# Exploring a nanobody's interface with a DUF2922 domain-containing protein

Our starting design was a 112-residue nanobody, modelled with all three CDR loops and part of its framework against a DUF2922 domain-containing protein.

The target sequence: MPTTKTLRLTFVTSDNKKASINVPEAAGDLEEVQVRDAMDKIANANVFERKGVDLYTKAQSAQYIERTTTSVFNDSKSM

The starting nanobody: EVQLVESGGGLVQAGGSLRLSCVASGISLEYNETAWYRQPPGNERDWVATIIVTLAGYADSVKGRFTVSRDNAKNTLYLQMNSLEPEDTATYYCWDGYYEIWGQGTLVTVSS

Predicted complex (target, then binder):
């Protein structure tokens, strides 16, 4: 049964909304200090912008997201 | 001009190792989401590994065998591939997620 684990990094935008970056299949035992350090580097660089909004201005949260997919049927191999 | 150029592909025996390089021009890779993908002959392009700053993730099929890294002074993304298997045969592509650009690809052939 496949289970995926994604580390989601959430930042505050310059227009005070949320933007996230996902690290797919990240190691499940990263420590808070490692994750905060990476996010702070992204925020301090402040080089990411879309449509006049700076995306990653301040680190807000980080969370692991686990998704387990249970197949009911899958006909892709018969195609 | 923004450009990614892969190199380091070639023919290698099963069990062997290769290191792929992706040199970026016109952008800095240091803070971008960057990744390696691969396209086996006759198949779709599959995700291999991602690195963001110091945080990395790997597809299950390559965990423990492949390592993604970056040299910021050379603005170069690397993929170290160990314990290669014939199933790793593919064209490998470098990708930058901020600019949404791809390199031209470098062919890796693993013979049994």

Numbering runs sequentially along each chain, with no antibody scheme. All the structures and outcomes here were predicted computationally, and none was tested at the bench.

In CDR2, Ile52 rested on the target's strand residues Ile21 and Val23, Val53 on its helix residues Ala38 and Ile42, and Leu55 among its Leu9, Val23 and Ala38. Tyr31 and Asn32 of CDR1 and Tyr98 of CDR3 gathered around target Phe48. Binder Trp47 and Thr50 lay against target Pro24, while target Glu25 formed a salt bridge with binder Lys63 and sat near the like charge of binder Asp60.

A script chose the mutations, and each trial was compared with the best design so far, the parent sequence.

## Trial 1: Y98W

The bottom line on Y98W was greatly improved predicted binding. In CDR3, tyrosine had leaned on target Phe48 and hydrogen-bonded to the backbone of Glu49. Tryptophan gave up that bond but spread across the target's Phe48, Glu49, Arg50 and Leu55, keeping the hydrogen bond from its own backbone to Arg50. The binder's Leu55 also gained contact with target Val35. Broader coverage of the loop probably outweighed the lost bond, and Y98W was carried forward.

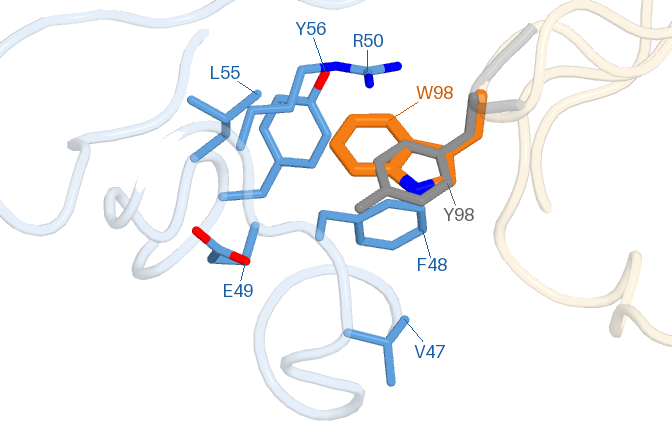
Y98W, with the old side chain gray, the new one orange, and target residues including Phe48, Glu49 and Arg50 blue. In every panel, a dashed line is a polar contact in that particular model; the text counts only contacts that most of the models share.

## Trial 2: L55A

Once L55A was introduced, the predicted interaction weakened sharply. This CDR2 leucine had bridged target Leu9 on a strand and Val35 and Ala38 on the helix, a gap that alanine's methyl group presumably could not span. The variant had no reliable pose, and leucine stayed.

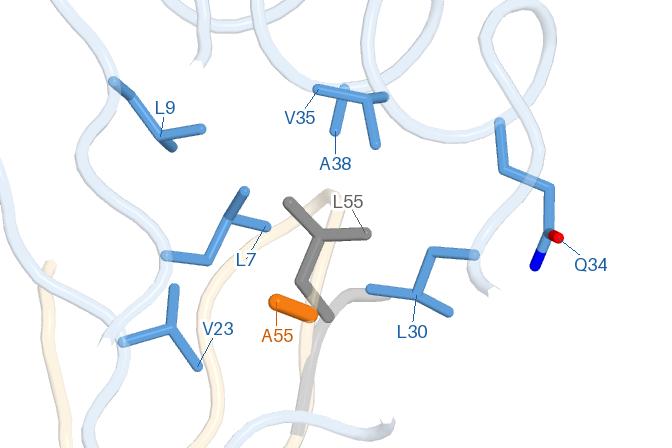
L55A overlaid on the parent's pose, near target Leu9, Val35 and Ala38.

## Trial 3: E33Q, G57W and E100Q

Swapped into the parent sequence, E33Q, G57W and E100Q impaired modelled binding. All three original residues had only grazed the target. Gln33 in CDR1 now hydrogen-bonded to the backbone of target Asn22, Trp57 in CDR2 lay against target Leu7, Val23, Ala26 and Leu30, and Gln100 in CDR3 made no lasting contact.

Despite some further gains, binder Trp47 and Thr50 lost target Pro24, and binder Leu55 lost target Leu9. New contacts may have displaced better ones, though no single mutation could be blamed. None was kept.

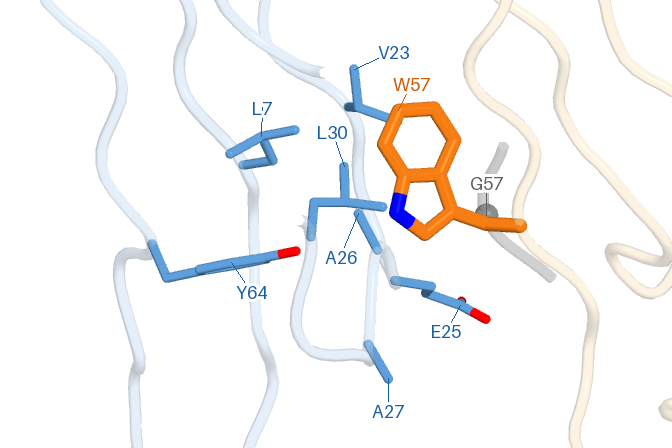
G57W beside target Leu7, Val23, Ala26 and Leu30.

## Trial 4: Y31D

With Y31D, the nanobody was expected to bind far less strongly. The CDR1 tyrosine had covered target Lys41, Ala45 and Phe48, whereas the aspartate variant could not be placed with confidence. You might expect an acid to suit a nearby lysine, but this patch was otherwise nonpolar, and burying a charge there was probably costly. The mutation was dropped.

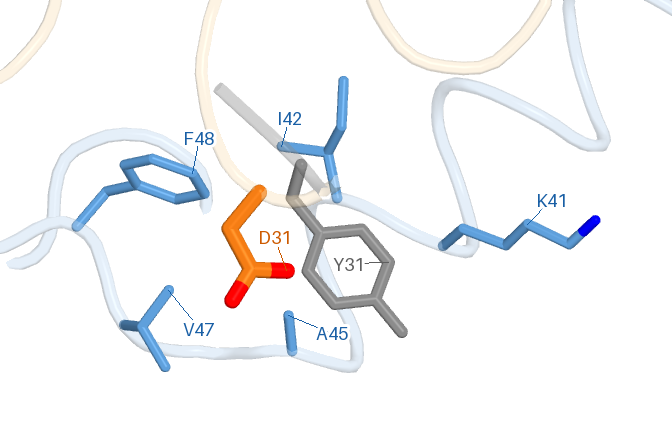
Y31D overlaid on the parent's pose, near target Lys41, Ala45 and Phe48.

## Trial 5: W98F

For W98F, the verdict was much poorer predicted binding. Phenylalanine kept target Phe48 and Arg50, along with the backbone hydrogen bond, but no longer reached target Glu49 or Leu55. Binder Leu55 also lost target Val35. Like the tyrosine comparison, this suggested that a single ring covered too little of the loop. Trp98 remained.

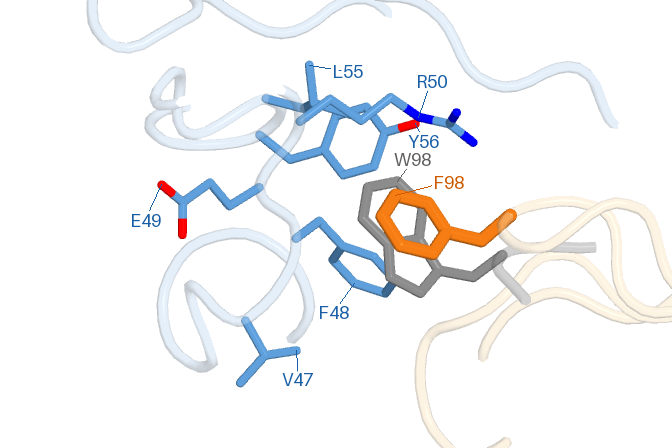
W98F against target Phe48, Glu49, Arg50 and Leu55.

## Trial 6: S28T, Y31L and A56I

Once S28T, Y31L and A56I went in, the computed interaction strengthened. In CDR1, position 28 stayed clear of the target, while Leu31 held target Lys41 and Phe48 but lost Ala45. In CDR2, Ile56 only brushed target Val23, Ala26 and Ala27, as alanine had, and now Glu25 too. These contacts did not explain the gain, and no mutation could be credited alone. All three joined the parent sequence.

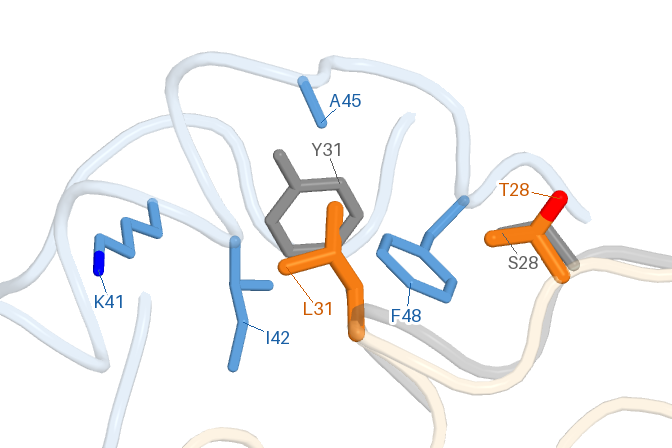
Y31L and S28T, with target Lys41, Ile42, Ala45 and Phe48.

## Trial 7: V53N, T54V and G57I

Placed in the parent sequence, V53N, T54V and G57I severely impaired predicted binding. Within CDR2, Val53 had sat on target Ala38 and Ile42, while Thr54 and Gly57 made only glancing contact. No trustworthy pose emerged for the variant. A polar asparagine on that nonpolar surface, or crowding at position 57, might have been responsible, but the effects could not be separated. The set was discarded.

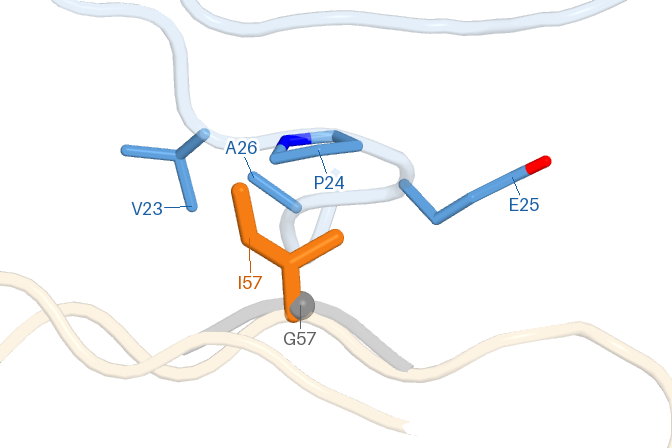
G57I overlaid on the parent's pose, near target Val23, Pro24, Glu25 and Ala26.

## Trial 8: L29I

Carrying L29I, the nanobody was predicted to bind about as strongly as before. Neither side chain at this CDR1 position engaged the target consistently, so moving a methyl branch plausibly mattered little. Leu29 stayed.

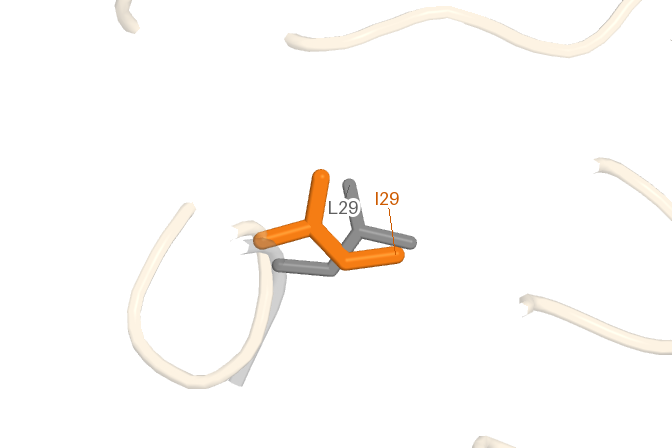
L29I, with no target residue close enough to be drawn.

## Trial 9: V53M

The upshot of V53M was far poorer computed binding. Methionine retained valine's contacts with target Ala38 and Ile42 and added Lys41. But look at its neighbours: binder Leu31 lost that same lysine, and binder Ile52 lost target Val23. The longer side chain seemed to disturb the packing around it, and valine was retained.

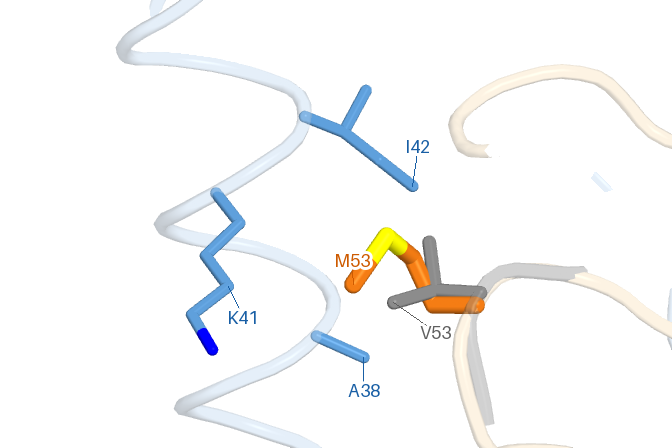
V53M against target Ala38, Lys41 and Ile42.

## Trial 10: L55V

After L55V was introduced, the modelled interaction weakened greatly. In this parent, leucine touched target Leu9, Val23, Val35 and Ala38. Valine met only Val23 and Leu30, and binder Thr50 came away from target Pro24. Being hydrophobic was apparently insufficient without the length to reach the helix, so the mutation was set aside.

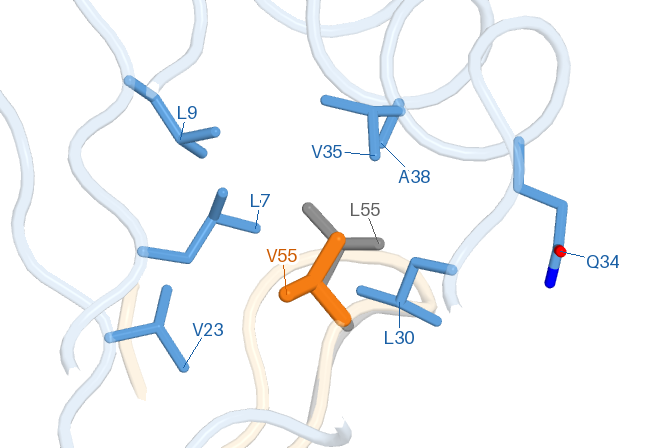
L55V among target Leu9, Val23, Leu30, Val35 and Ala38.

## Trial 11: T34M

Swapped into the parent sequence, T34M hardly altered predicted binding. This CDR1 position had no stable target contact before or after. Elsewhere, binder Trp98 picked up target Tyr56 while binder Leu55 lost target Val23, with no evident net benefit. Threonine stayed.

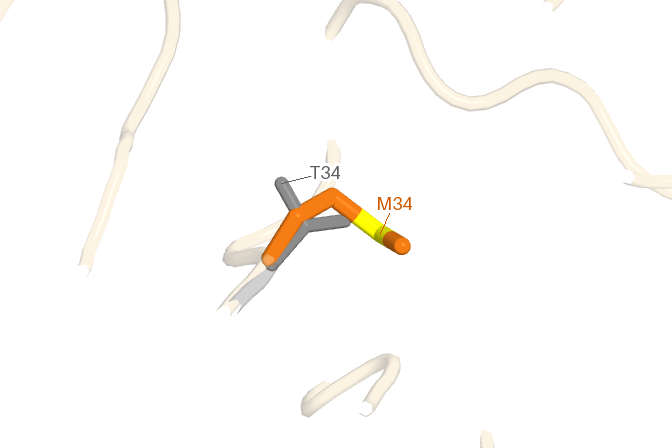
T34M, with no target residue near enough to show.

## Trial 12: E33K

With E33K, the nanobody was expected to bind about equally well. The CDR1 glutamate had skimmed target Ile21 and Asn22, while lysine settled against Ile21 and hydrogen-bonded to the Asn22 backbone. Binder Leu55 again lost target Val23, perhaps offsetting those gains. Charge seemed to matter little here, and Glu33 remained.

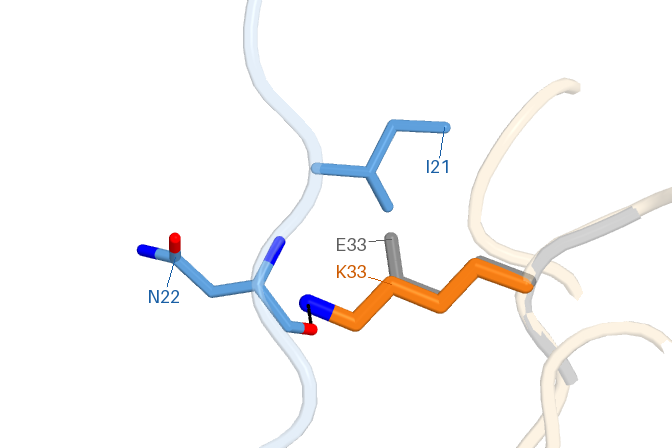
E33K beside target Ile21 and Asn22.

## Trial 13: Y58W

The bottom line on Y58W was poorer predicted binding. The CDR2 tyrosine had lightly touched target Pro24 and Glu25, and tryptophan formed a hydrogen bond with Glu25, backbone to backbone. That bond did not involve the new ring, and the contacts left the decline unexplained. The mutation was not kept.

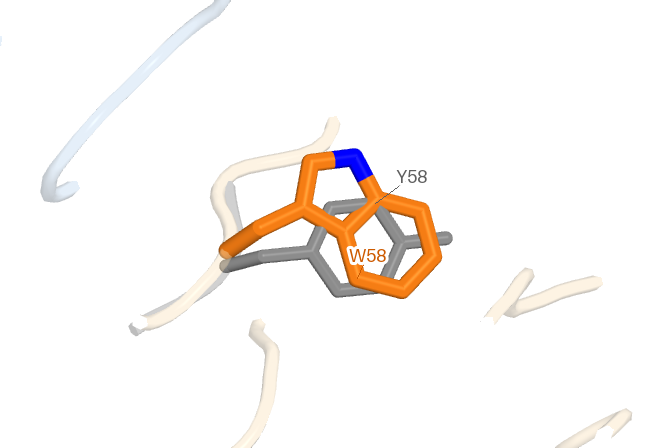
Y58W, with no target residue within drawing distance.

## Trial 14: L55N

Once L55N was in place, the predicted interaction weakened drastically, leaving no dependable pose. Asparagine branches much as leucine does, but its amide needs hydrogen-bond partners. The side chains of target Leu9, Val23, Val35 and Ala38, which had surrounded leucine, offered none, a likely reason for the loss. The parent sequence stood.

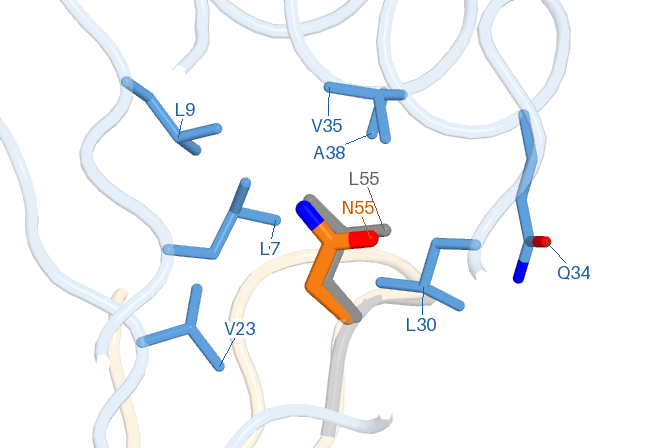
L55N overlaid on the parent's pose, near target Leu9, Val23, Val35 and Ala38.

## Trial 15: L31D, L55G and E100D

Introduced together, L31D, L55G and E100D heavily impaired modelled binding, and the variant's placement was uncertain. Binder Leu31 had covered target Lys41 and Phe48, binder Leu55 had filled the space between strands and helix, and binder Glu100 had scarcely reached target Arg50. Earlier trials made both leucine replacements plausible causes, although this one isolated neither. Nothing was carried forward.

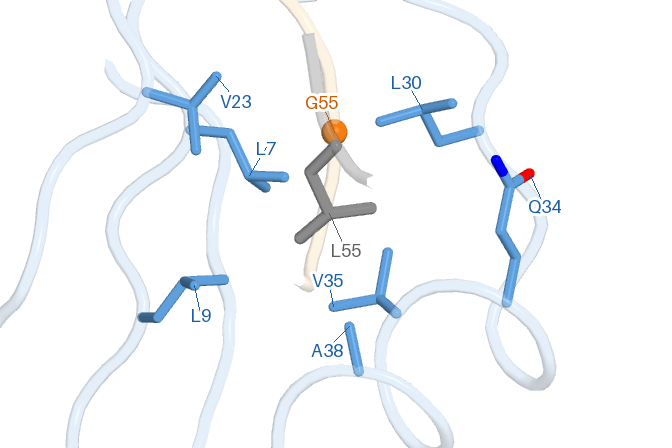
L55G overlaid on the parent's pose, among target Leu9, Val23, Val35 and Ala38.

## Trial 16: I52V

Given I52V, the nanobody was predicted to bind more strongly. Valine, one carbon smaller, preserved this CDR2 position's contacts with target Ile21 and Val23. Binder Glu33 now rested on Ile21 too, while binder Leu55 lost Val23. Trimming the side chain may have let the loops sit more comfortably against the strand. I52V entered the parent sequence.

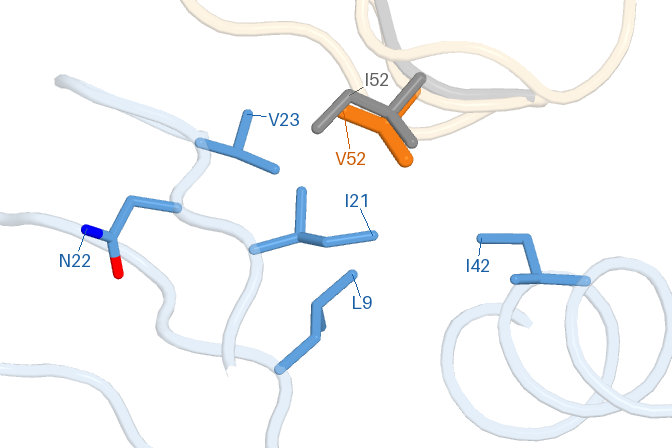
I52V beside target Ile21, Asn22 and Val23.

## Trial 17: L31V

The verdict on L31V was essentially unaffected predicted binding. Valine kept target Lys41 and Phe48 and added Ile42 and Ala45, and binder Asn32 regained Phe48. The extra contacts brought no clear advantage, suggesting that either aliphatic residue suited this patch. Leu31 stayed.

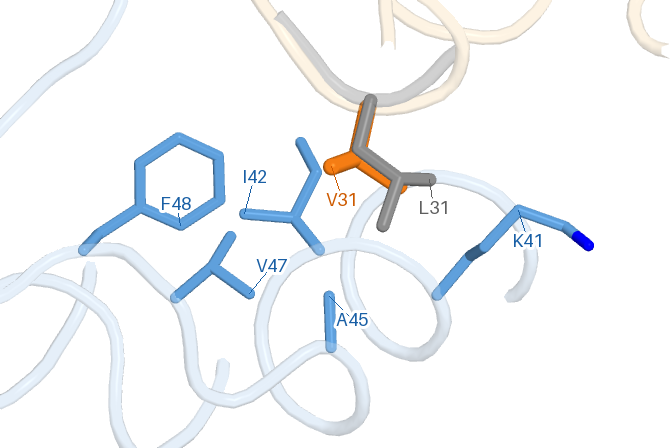
L31V against target Lys41, Ile42, Ala45 and Phe48.

## Trial 18: T54S

Once T54S was introduced, the computed interaction persisted almost unaltered. Both residues at this CDR2 position merely brushed target Gln34 and Ala38, so threonine's extra methyl group probably contributed little. The mutation was not adopted.

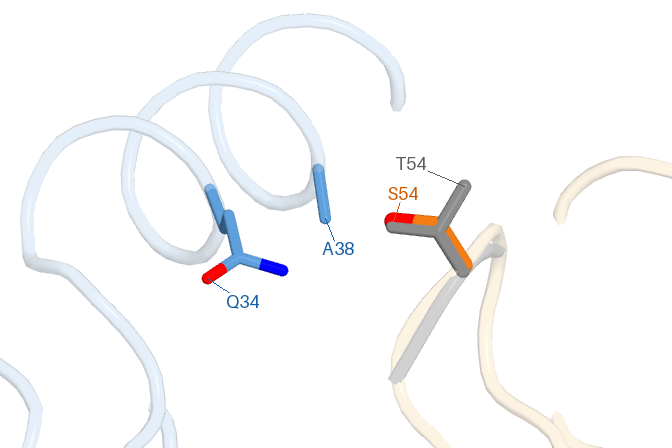
T54S near target Gln34 and Ala38.

## The resulting design

The best design came from trial 16 and carried S28T, Y31L, I52V, A56I and Y98W. Its predicted binding was far better than the starting design's, and its interface was modelled with confidence.

The final sequence: EVQLVESGGGLVQAGGSLRLSCVASGITLELNETAWYRQPPGNERDWVATIVVTLIGYADSVKGRFTVSRDNAKNTLYLQMNSLEPEDTATYYCWDGWYEIWGQGTLVTVSS

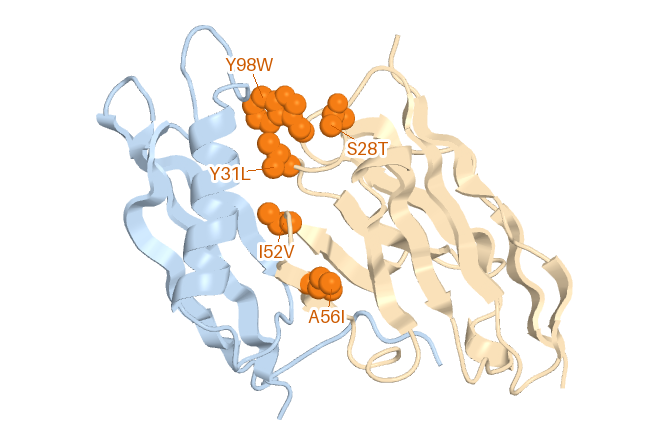
The whole final complex, with the target pale blue, the binder pale orange, and side chains that differ from the start as orange spheres.

## What this target wants from a binder

So what should you take away? The predictions favored well-fitted nonpolar side chains. At binder position 98, tryptophan covered the target loop around Phe48 better than either tyrosine or phenylalanine. At 55, leucine bridged the target's strands and helix, and every smaller or polar replacement fared far worse. Compact valines were preferred at 52, on the strand, and at 53, on the helix. Position 31 accepted leucine or valine against target Lys41 and Phe48.

The predictions argued against aspartate at 31, methionine at 53 and tryptophan at 58. Bulk at 57 was suspect, though it was tried only in combinations. The best design kept binder Trp47 and Thr50 on target Pro24 and the salt bridge from binder Lys63 to target Glu25, while the single mutations at 29, 33, 34 and 54 made little difference. Above all, the predictions favored side chains that filled their own sites without costing their neighbours the contacts that mattered.